# Swapping residues in an antibody against a plasmid stabilization protein

The target is a plasmid stabilization protein from Actinomycetes: MLWTVVWEERALSGLRRSRLTDPKGARACVAATRELGGEPKPESAFALGGSGYYRLAVGDWRVLYLVEDDTVYILNVGRTA

The starting antibody Fv is: VH: QVQLQQSGAELVRPGTSVKISCKASGYSLAGRVVGWVKQRPGHGLEWIGDINTGNGKINYNEKFKGKATLTADTSSSTAYMQLSSLTSEDSAVYFCATPAPGGEYWGQGTTLTVSS VL: DIQMTQSSSSFSVSLGDRTTITCKASEDIDGFLAWFQQKPGNAPRLLISGASRLQTGVPSRFSGSGSGKDYTLSITSLQTEDVATYYCQQRRKYPRTFGGGTKLEIK

Folding the sequences together gives this model.
Amino acid sequence: MLWTVVWEERALSGLRRSRLTDPKGARACVAATRELGGEPKPESAFALGGSGYYRLAVGDWRVLYLVEDDTVYILNVGRTA
Amino acid sequence: QVQLQQSGAELVRPGTSVKISCKASGYSLAGRVVGWVKQRPGHGLEWIGDINTGNGKINYNEKFKGKATLTADTSSSTAYMQLSSLTSEDSAVYFCATPAPGGEYWGQGTTLTVSS
Amino acid sequence: DIQMTQSSSSFSVSLGDRTTITCKASEDIDGFLAWFQQKPGNAPRLLISGASRLQTGVPSRFSGSGSGKDYTLSITSLQTEDVATYYCQQRRKYPRTFGGGTKLEIK
Repeated sequence: MLWTVVWEERALSGLRRSRLTDPKGARACVAATRELGGEPKPESAFALGGSGYYRLAVGDWRVLYLVEDDTVYILNVGRTA
Repeated sequence: QVQLQQSGAELVRPGTSVKISCKASGYSLAGRVVGWVKQRPGHGLEWIGDINTGNGKINYNEKFKGKATLTADTSSSTAYMQLSSLTSEDSAVYFCATPAPGGEYWGQGTTLTVSS
Repeated sequence: DIQMTQSSSSFSVSLGDRTTITCKASEDIDGFLAWFQQKPGNAPRLLISGASRLQTGVPSRFSGSGSGKDYTLSITSLQTEDVATYYCQQRRKYPRTFGGGTKLEIK
């Protein structure tokens, strides 16, 4: 089964802000979010309770996302360091 | 405030075509899936199809292939459904909808009446 | 196509009572089920997705359950604004399909 991956505006803004300092990490982050379309609950994701919200770690990047039916919403993206 | 605003009611003759619009305001349709649903008076709901505005992929209910054509213009945040070769069986209310985090936005409906 | 069957076309229930509406799929839909509420003249409103995930702004008296082919919408402490037609929809496969609807009325 395939999930549609949708980027919310806040996540796009976070990506644009942080990729200037880490363009290689930004590319890795985008690739990892694309892979959520095939596997929305990878081992590197941490479930935030039972609500369908998850946090994905990609190096220093963190992705907040929601899995709802056949859609994955990328809600926010940022760097920890 | 987020709204999906559909074009107004249509009264048309058999054999013609109509194009129903679904415009998003306060919300971008870019990269989103927009679905279309038919409801005949006193009947249930029928899924017509959906269009992914990010990659252009369209899924049609086979019942509506050749009848409905789905398109979208992301620059104006508007999705469209064209219905062709109209008959009285096409008389219905048509809705557009798009999923969102924690909910789903629906247009107000467009009433189509096909009458000779 | 996956056929969705709602066993009752209408119910009459008393205010404050608990009621359930059932929906049966013709094949396993793995919890990919949505519940909608529709009042006359209005668009459908999504109440529940993923069989049990309550949507934003939907009162907590609504809940959903089920797995496989069999799904239930529950309404506790029924209110007058709950008078509506309720539809299930499977989102497991294309084409998406709806149940026939269940109209809820107050006695």

The site spans the target's N-terminal strand, the adjoining E8 and E9, and a hairpin carrying Y73 and the acidic run E68, D69 and D70. All structures and outcomes here are computed, not measured. Numbering is sequential along each chain, and each variant is compared with the best design so far, the template.

## Heavy-chain P99V and P101Q

Is predicted binding gained or reduced with these CDR-H3 swaps?

Result: Greatly reduced.

Heavy-chain P99 grazes the target's Y73, while P101 packs against its E8, Y73 and L75. The variant has no reliable pose. Removing both prolines may loosen the loop.

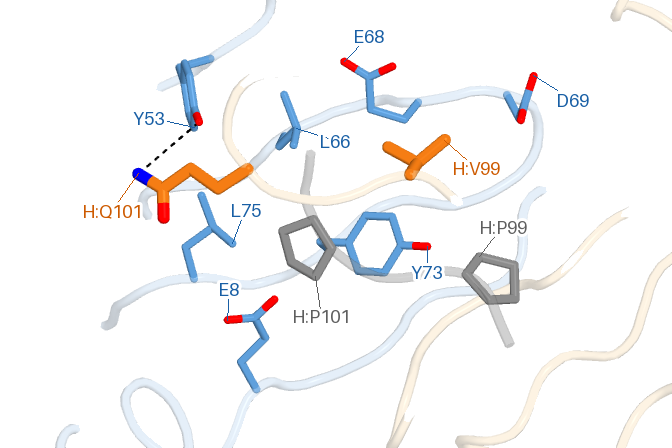
Heavy-chain P99V and P101Q near target E8, Y73 and L75, with old side chains gray, new ones orange and target residues blue. Here and below, any dashes link polar atoms that lie close in one sampled model; only those that persist from model to model count as bonds in the text.

## Heavy-chain I58G and light-chain R53N

Is this variant predicted to bind more tightly than the template?

Result: No, far less tightly.

Light-chain R53, in CDR-L2, hydrogen-bonds to the target's S51 backbone; heavy-chain I58 makes no lasting contact. No convincing pose emerges, perhaps because asparagine gives up reach and positive charge beside an acidic patch.

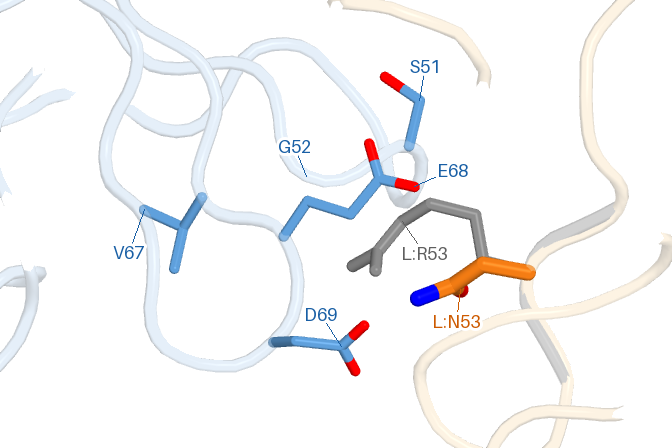
Light-chain R53N overlaid on the template's pose, near target S51 and E68.

## Heavy-chain P99W and light-chain R96A

What is the predicted effect on binding?

Result: Decline, a steep one.

Alanine cannot make the salt bridge from light-chain R96, in CDR-L3, to target D70, and tryptophan adds bulk near target Y73. Either could explain why the model cannot place this variant confidently.

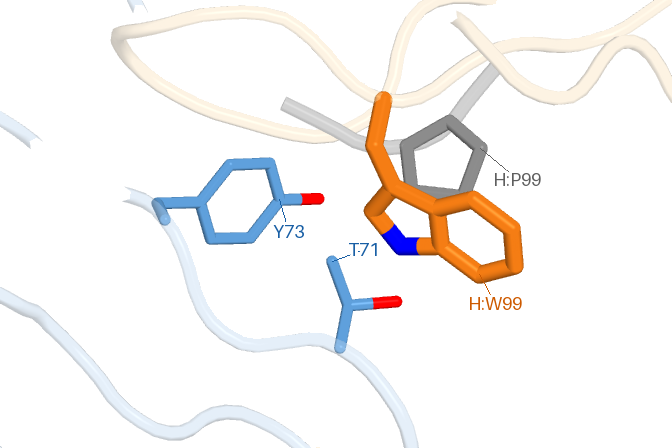
Heavy-chain P99W overlaid on the template's pose, near target T71 and Y73.

## Heavy-chain G103F and light-chain R91F

Is predicted binding better, worse or the same?

Result: Much worse.

Light-chain R91 packs against target D69 and forms a salt bridge with it, while heavy-chain G103 brushes target E68. The pose becomes uncertain, and oily rings seem poor partners for these carboxylates.

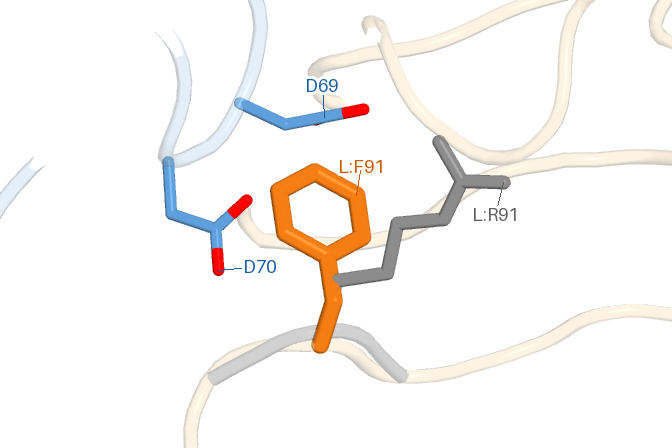
Light-chain R91F overlaid on the template's pose, near target D69 and D70.

## Light-chain R53K and K93S

Do these swaps gain or reduce predicted binding?

Result: A large gain.

Light-chain K53 trades arginine's bond to the target's S51 backbone for packing and a salt bridge with target E68. Light-chain 93 has no lasting contact either way, so K53 is the likelier contributor, though neither swap is tested alone.

The wider interface shifts too. Heavy-chain S28 gains a backbone hydrogen bond to target E9, heavy-chain G31 pairs backbones with target W7, and heavy-chain V33 packs on target T4. Light-chain Q55 loses its bond to E68, and light-chain R91 its packing on D69. Both swaps enter the template.

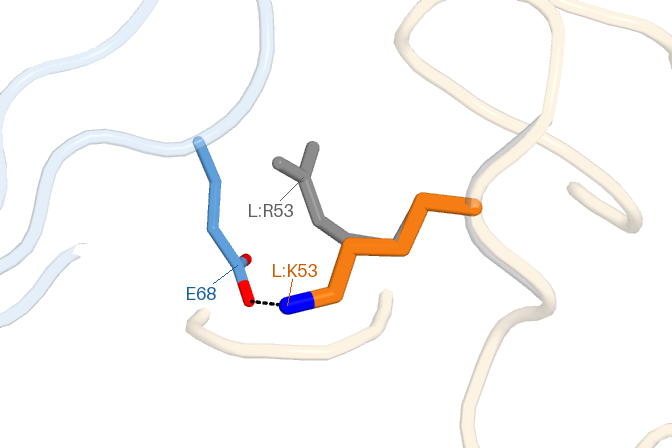
Light-chain R53K beside target E68, with the old binder overlaid on the new pose.

## Heavy-chain N55D and light-chain F32Y

Does this variant bind more tightly in the model?

Result: Yes, more tightly.

In CDR-L1, light-chain F32 packs on target W3, D69 and D70; tyrosine packs on M1 and D69, and its hydroxyl may suit this polar edge. Heavy-chain 55, previously out of contact, now grazes target R34 with a complementary charge. Heavy-chain P99 also settles against target Y73. Both swaps are kept.

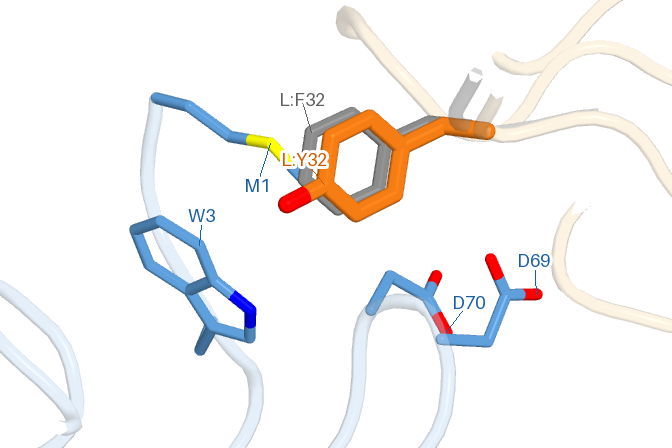
Light-chain F32Y near target M1, W3, D69 and D70.

## Heavy-chain R32S and D55N

What verdict describes the expected change in binding?

Result: Decline, and a large one.

Serine cannot replace the salt bridge from heavy-chain R32, in CDR-H1, to target E8, and no dependable pose remains. Heavy-chain N55 was tolerated earlier and D55 only skims target R34, so suspicion falls mainly on the serine.

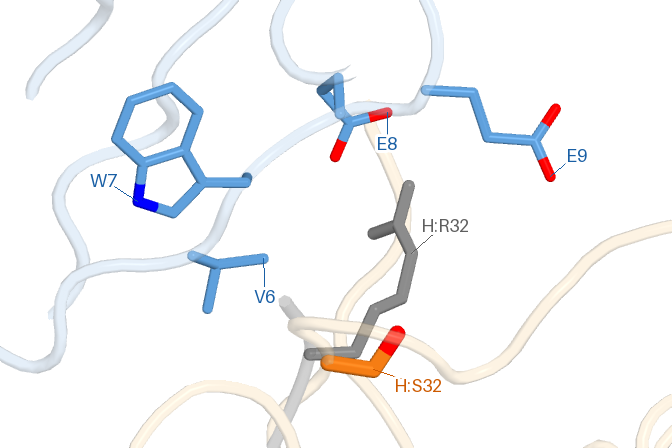
Heavy-chain R32S overlaid on the template's pose, near target V6, W7, E8 and E9.

## Heavy-chain G31A and N52S

Is this variant modelled as a better, worse or equal binder?

Result: Worse.

Heavy-chain A31 keeps glycine's backbone pairing with target W7 and adds packing there. In CDR-H2, however, heavy-chain S52 loses asparagine's hydrogen bond to the target's V5 backbone, probably because serine is too short.

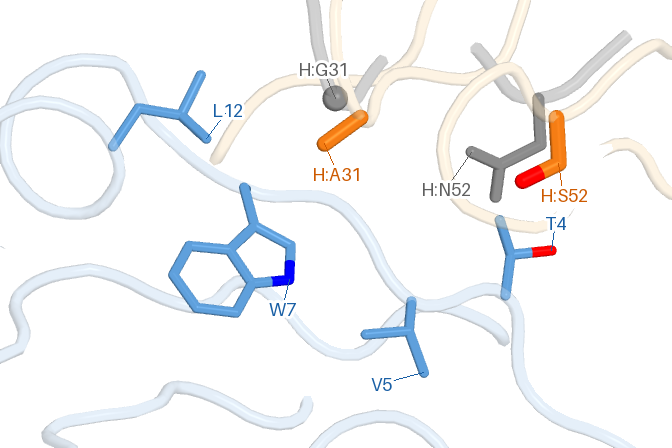
Heavy-chain G31A and N52S near target V5 and W7.

## Heavy-chain G102T and light-chain R91Y

Is computed binding gained or reduced here?

Result: Sharply reduced.

Heavy-chain G102 bonds to target E68 through its backbone, and light-chain R91 bridges to target D69 while packing on D70. The variant's placement is unreliable. Threonine may restrict the glycine's turn, and tyrosine lacks arginine's charge.

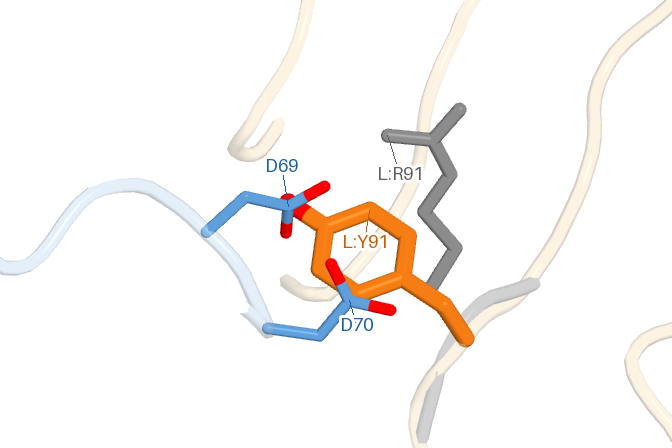
Light-chain R91Y overlaid on the template's pose, near target D69 and D70.

## Heavy-chain G31Q and A100S

Should we expect tighter binding than the template's?

Result: No, weaker.

Heavy-chain Q31 retains the backbone pairing with target W7 and adds packing on W7 and L12. Heavy-chain S100 keeps alanine's backbone bond to target Y73. These contacts do not explain the drop.

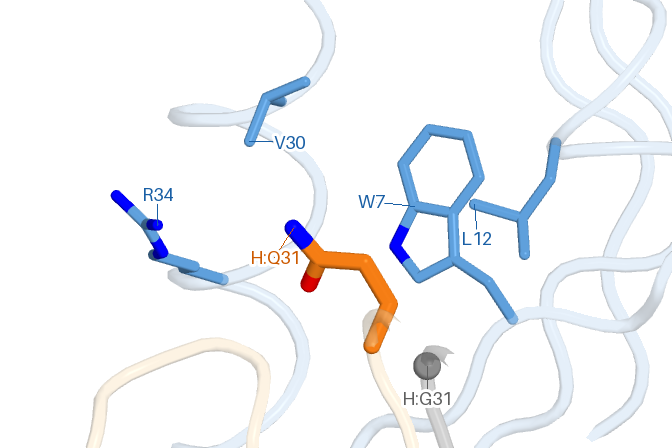
Heavy-chain G31Q near target W7 and L12.

## Light-chain Y32F and G50E

How does predicted binding respond?

Result: Decline, by a wide margin.

Light-chain F32 keeps tyrosine's packing on target M1 and D69 and adds W3. Light-chain G50 has a backbone bond to D69; glutamate bonds to that residue's backbone but presses against both E68 and D69. Heavy-chain P99 loses its packing on target Y73. Phenylalanine was tolerated before, so repulsion between acids is the likelier problem.

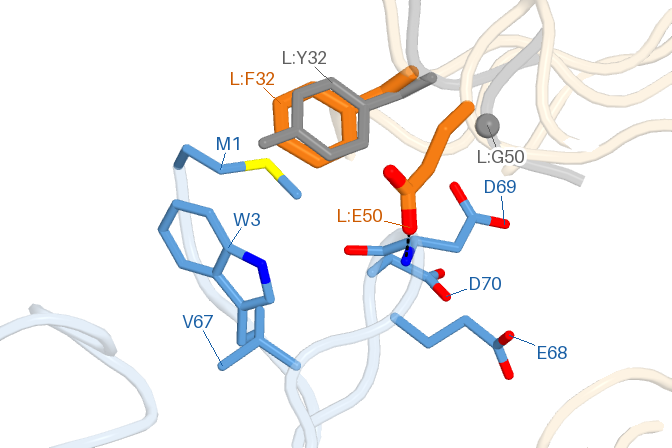
Light-chain Y32F and G50E near target M1, W3, E68 and D69.

## Heavy-chain R32V and light-chain K53N

Is the binding prediction better, worse or the same?

Result: Far worse.

Two salt bridges are removed, heavy-chain R32 to target E8 and light-chain K53 to target E68, and no trustworthy pose is found. Short, neutral side chains seem ill suited to these spots.

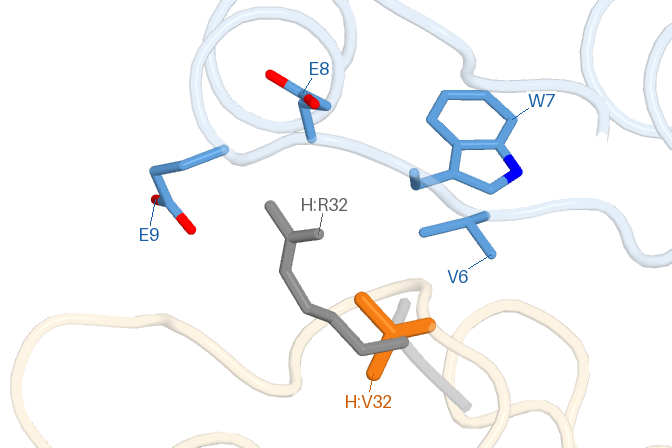
Heavy-chain R32V near target V6, W7, E8 and E9.

## Heavy-chain S28I and A100N

Does the model show binding gained or reduced?

Result: Neither; it is about the same.

Heavy-chain I28 replaces serine's backbone bond to target E9 with packing. Heavy-chain N100 preserves the backbone bond to target Y73, while neighboring P101 loses its packing on target E8. The changes may offset each other, and the template stays.

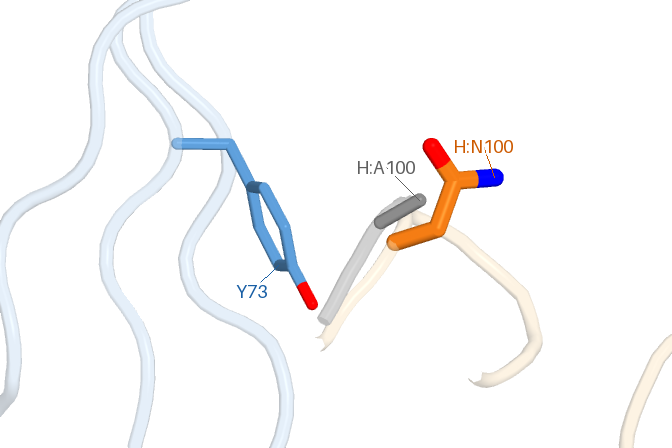
Heavy-chain A100N beside target Y73.

## Heavy-chain G102D and light-chain Y32N

Is this variant expected to bind more tightly?

Result: No, much less tightly.

Heavy-chain D102 loses glycine's bond to target E68, plausibly through charge repulsion. Light-chain N32 only brushes target D69, where tyrosine packed on both M1 and D69. Light-chain R91 regains packing on D69, but heavy-chain G31, V33 and N52 lose their contacts with target W7, V6 and V5, respectively.

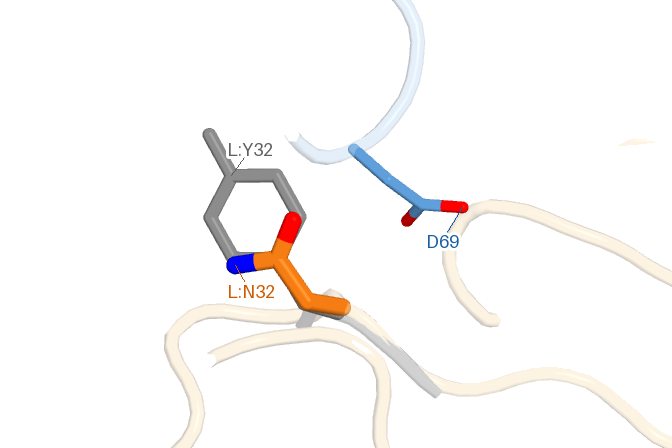
Light-chain Y32N beside target D69, with the old binder overlaid on the new pose.

## Heavy-chain R32K and A100T

Which word sums up the computed effect on binding?

Result: Improvement.

Heavy-chain K32 exchanges arginine's salt bridge with target E8 for a hydrogen bond to the target's W7 backbone. Given the serine and valine variants, a long, positive side chain may matter more than that particular bridge. Heavy-chain T100 keeps the backbone bond to target Y73. Neither swap can be credited alone, and both join the template.

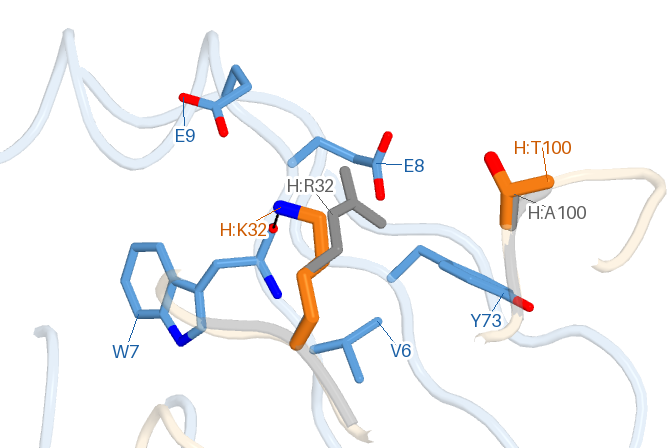
Heavy-chain R32K and A100T near target W7, E8 and Y73.

## Heavy-chain D55T and P99T

Is modelled binding better, worse or unchanged?

Result: Much worse.

Heavy-chain T55 grazes target R34 as aspartate does, but without the charge. Heavy-chain T99 keeps proline's packing on target Y73 and adds a hydrogen bond. Heavy-chain K32 gains packing on target V6, while heavy-chain S28 loses its bond to target E9. The contacts hardly explain so large a drop; proline's rigidity may matter.

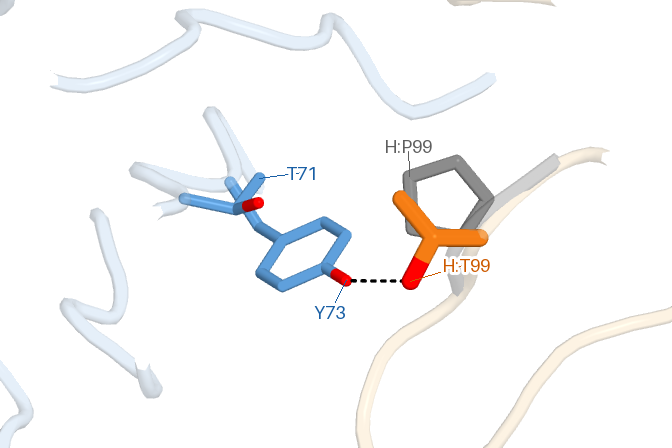
Heavy-chain P99T near target T71 and Y73.

## What this target wants

The best design carries heavy-chain R32K, N55D and A100T with light-chain F32Y, R53K and K93S. It has a confident pose and is predicted to bind far better than the start: VH: QVQLQQSGAELVRPGTSVKISCKASGYSLAGKVVGWVKQRPGHGLEWIGDINTGDGKINYNEKFKGKATLTADTSSSTAYMQLSSLTSEDSAVYFCATPTPGGEYWGQGTTLTVSS VL: DIQMTQSSSSFSVSLGDRTTITCKASEDIDGYLAWFQQKPGNAPRLLISGASKLQTGVPSRFSGSGSGKDYTLSITSLQTEDVATYYCQQRRSYPRTFGGGTKLEIK

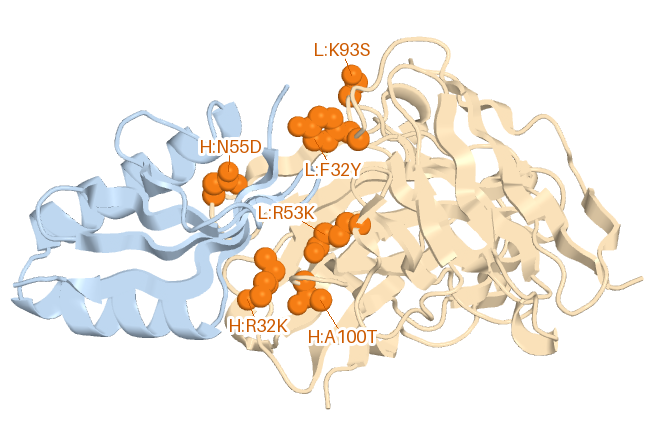
The final complex, with the target pale blue, the binder pale orange and changed side chains as orange spheres.

The predictions favor positive charge around the target's acidic hairpin: light-chain K53 for E68, R91 for D69 and R96 for D70. They also favor an aromatic at light-chain 32, preferably tyrosine, against target M1 and D69.

Along the target's N-terminal strand, they favor hydrogen bonds to the backbone from heavy-chain G31, K32 and N52, with heavy-chain V33 packing on target T4 and V6. Around target Y73 and E68, they favor heavy-chain P99, P101 and G102. Heavy-chain 100 bonds through its backbone and appears more forgiving.

Since every swap comes paired, the warnings are inferences. The predictions disfavor acids at light-chain 50 or heavy-chain 102, aromatics at light-chain 91, short neutral residues at heavy-chain 32 or light-chain 53, and replacing the CDR-H3 prolines, even when the replacement adds a contact.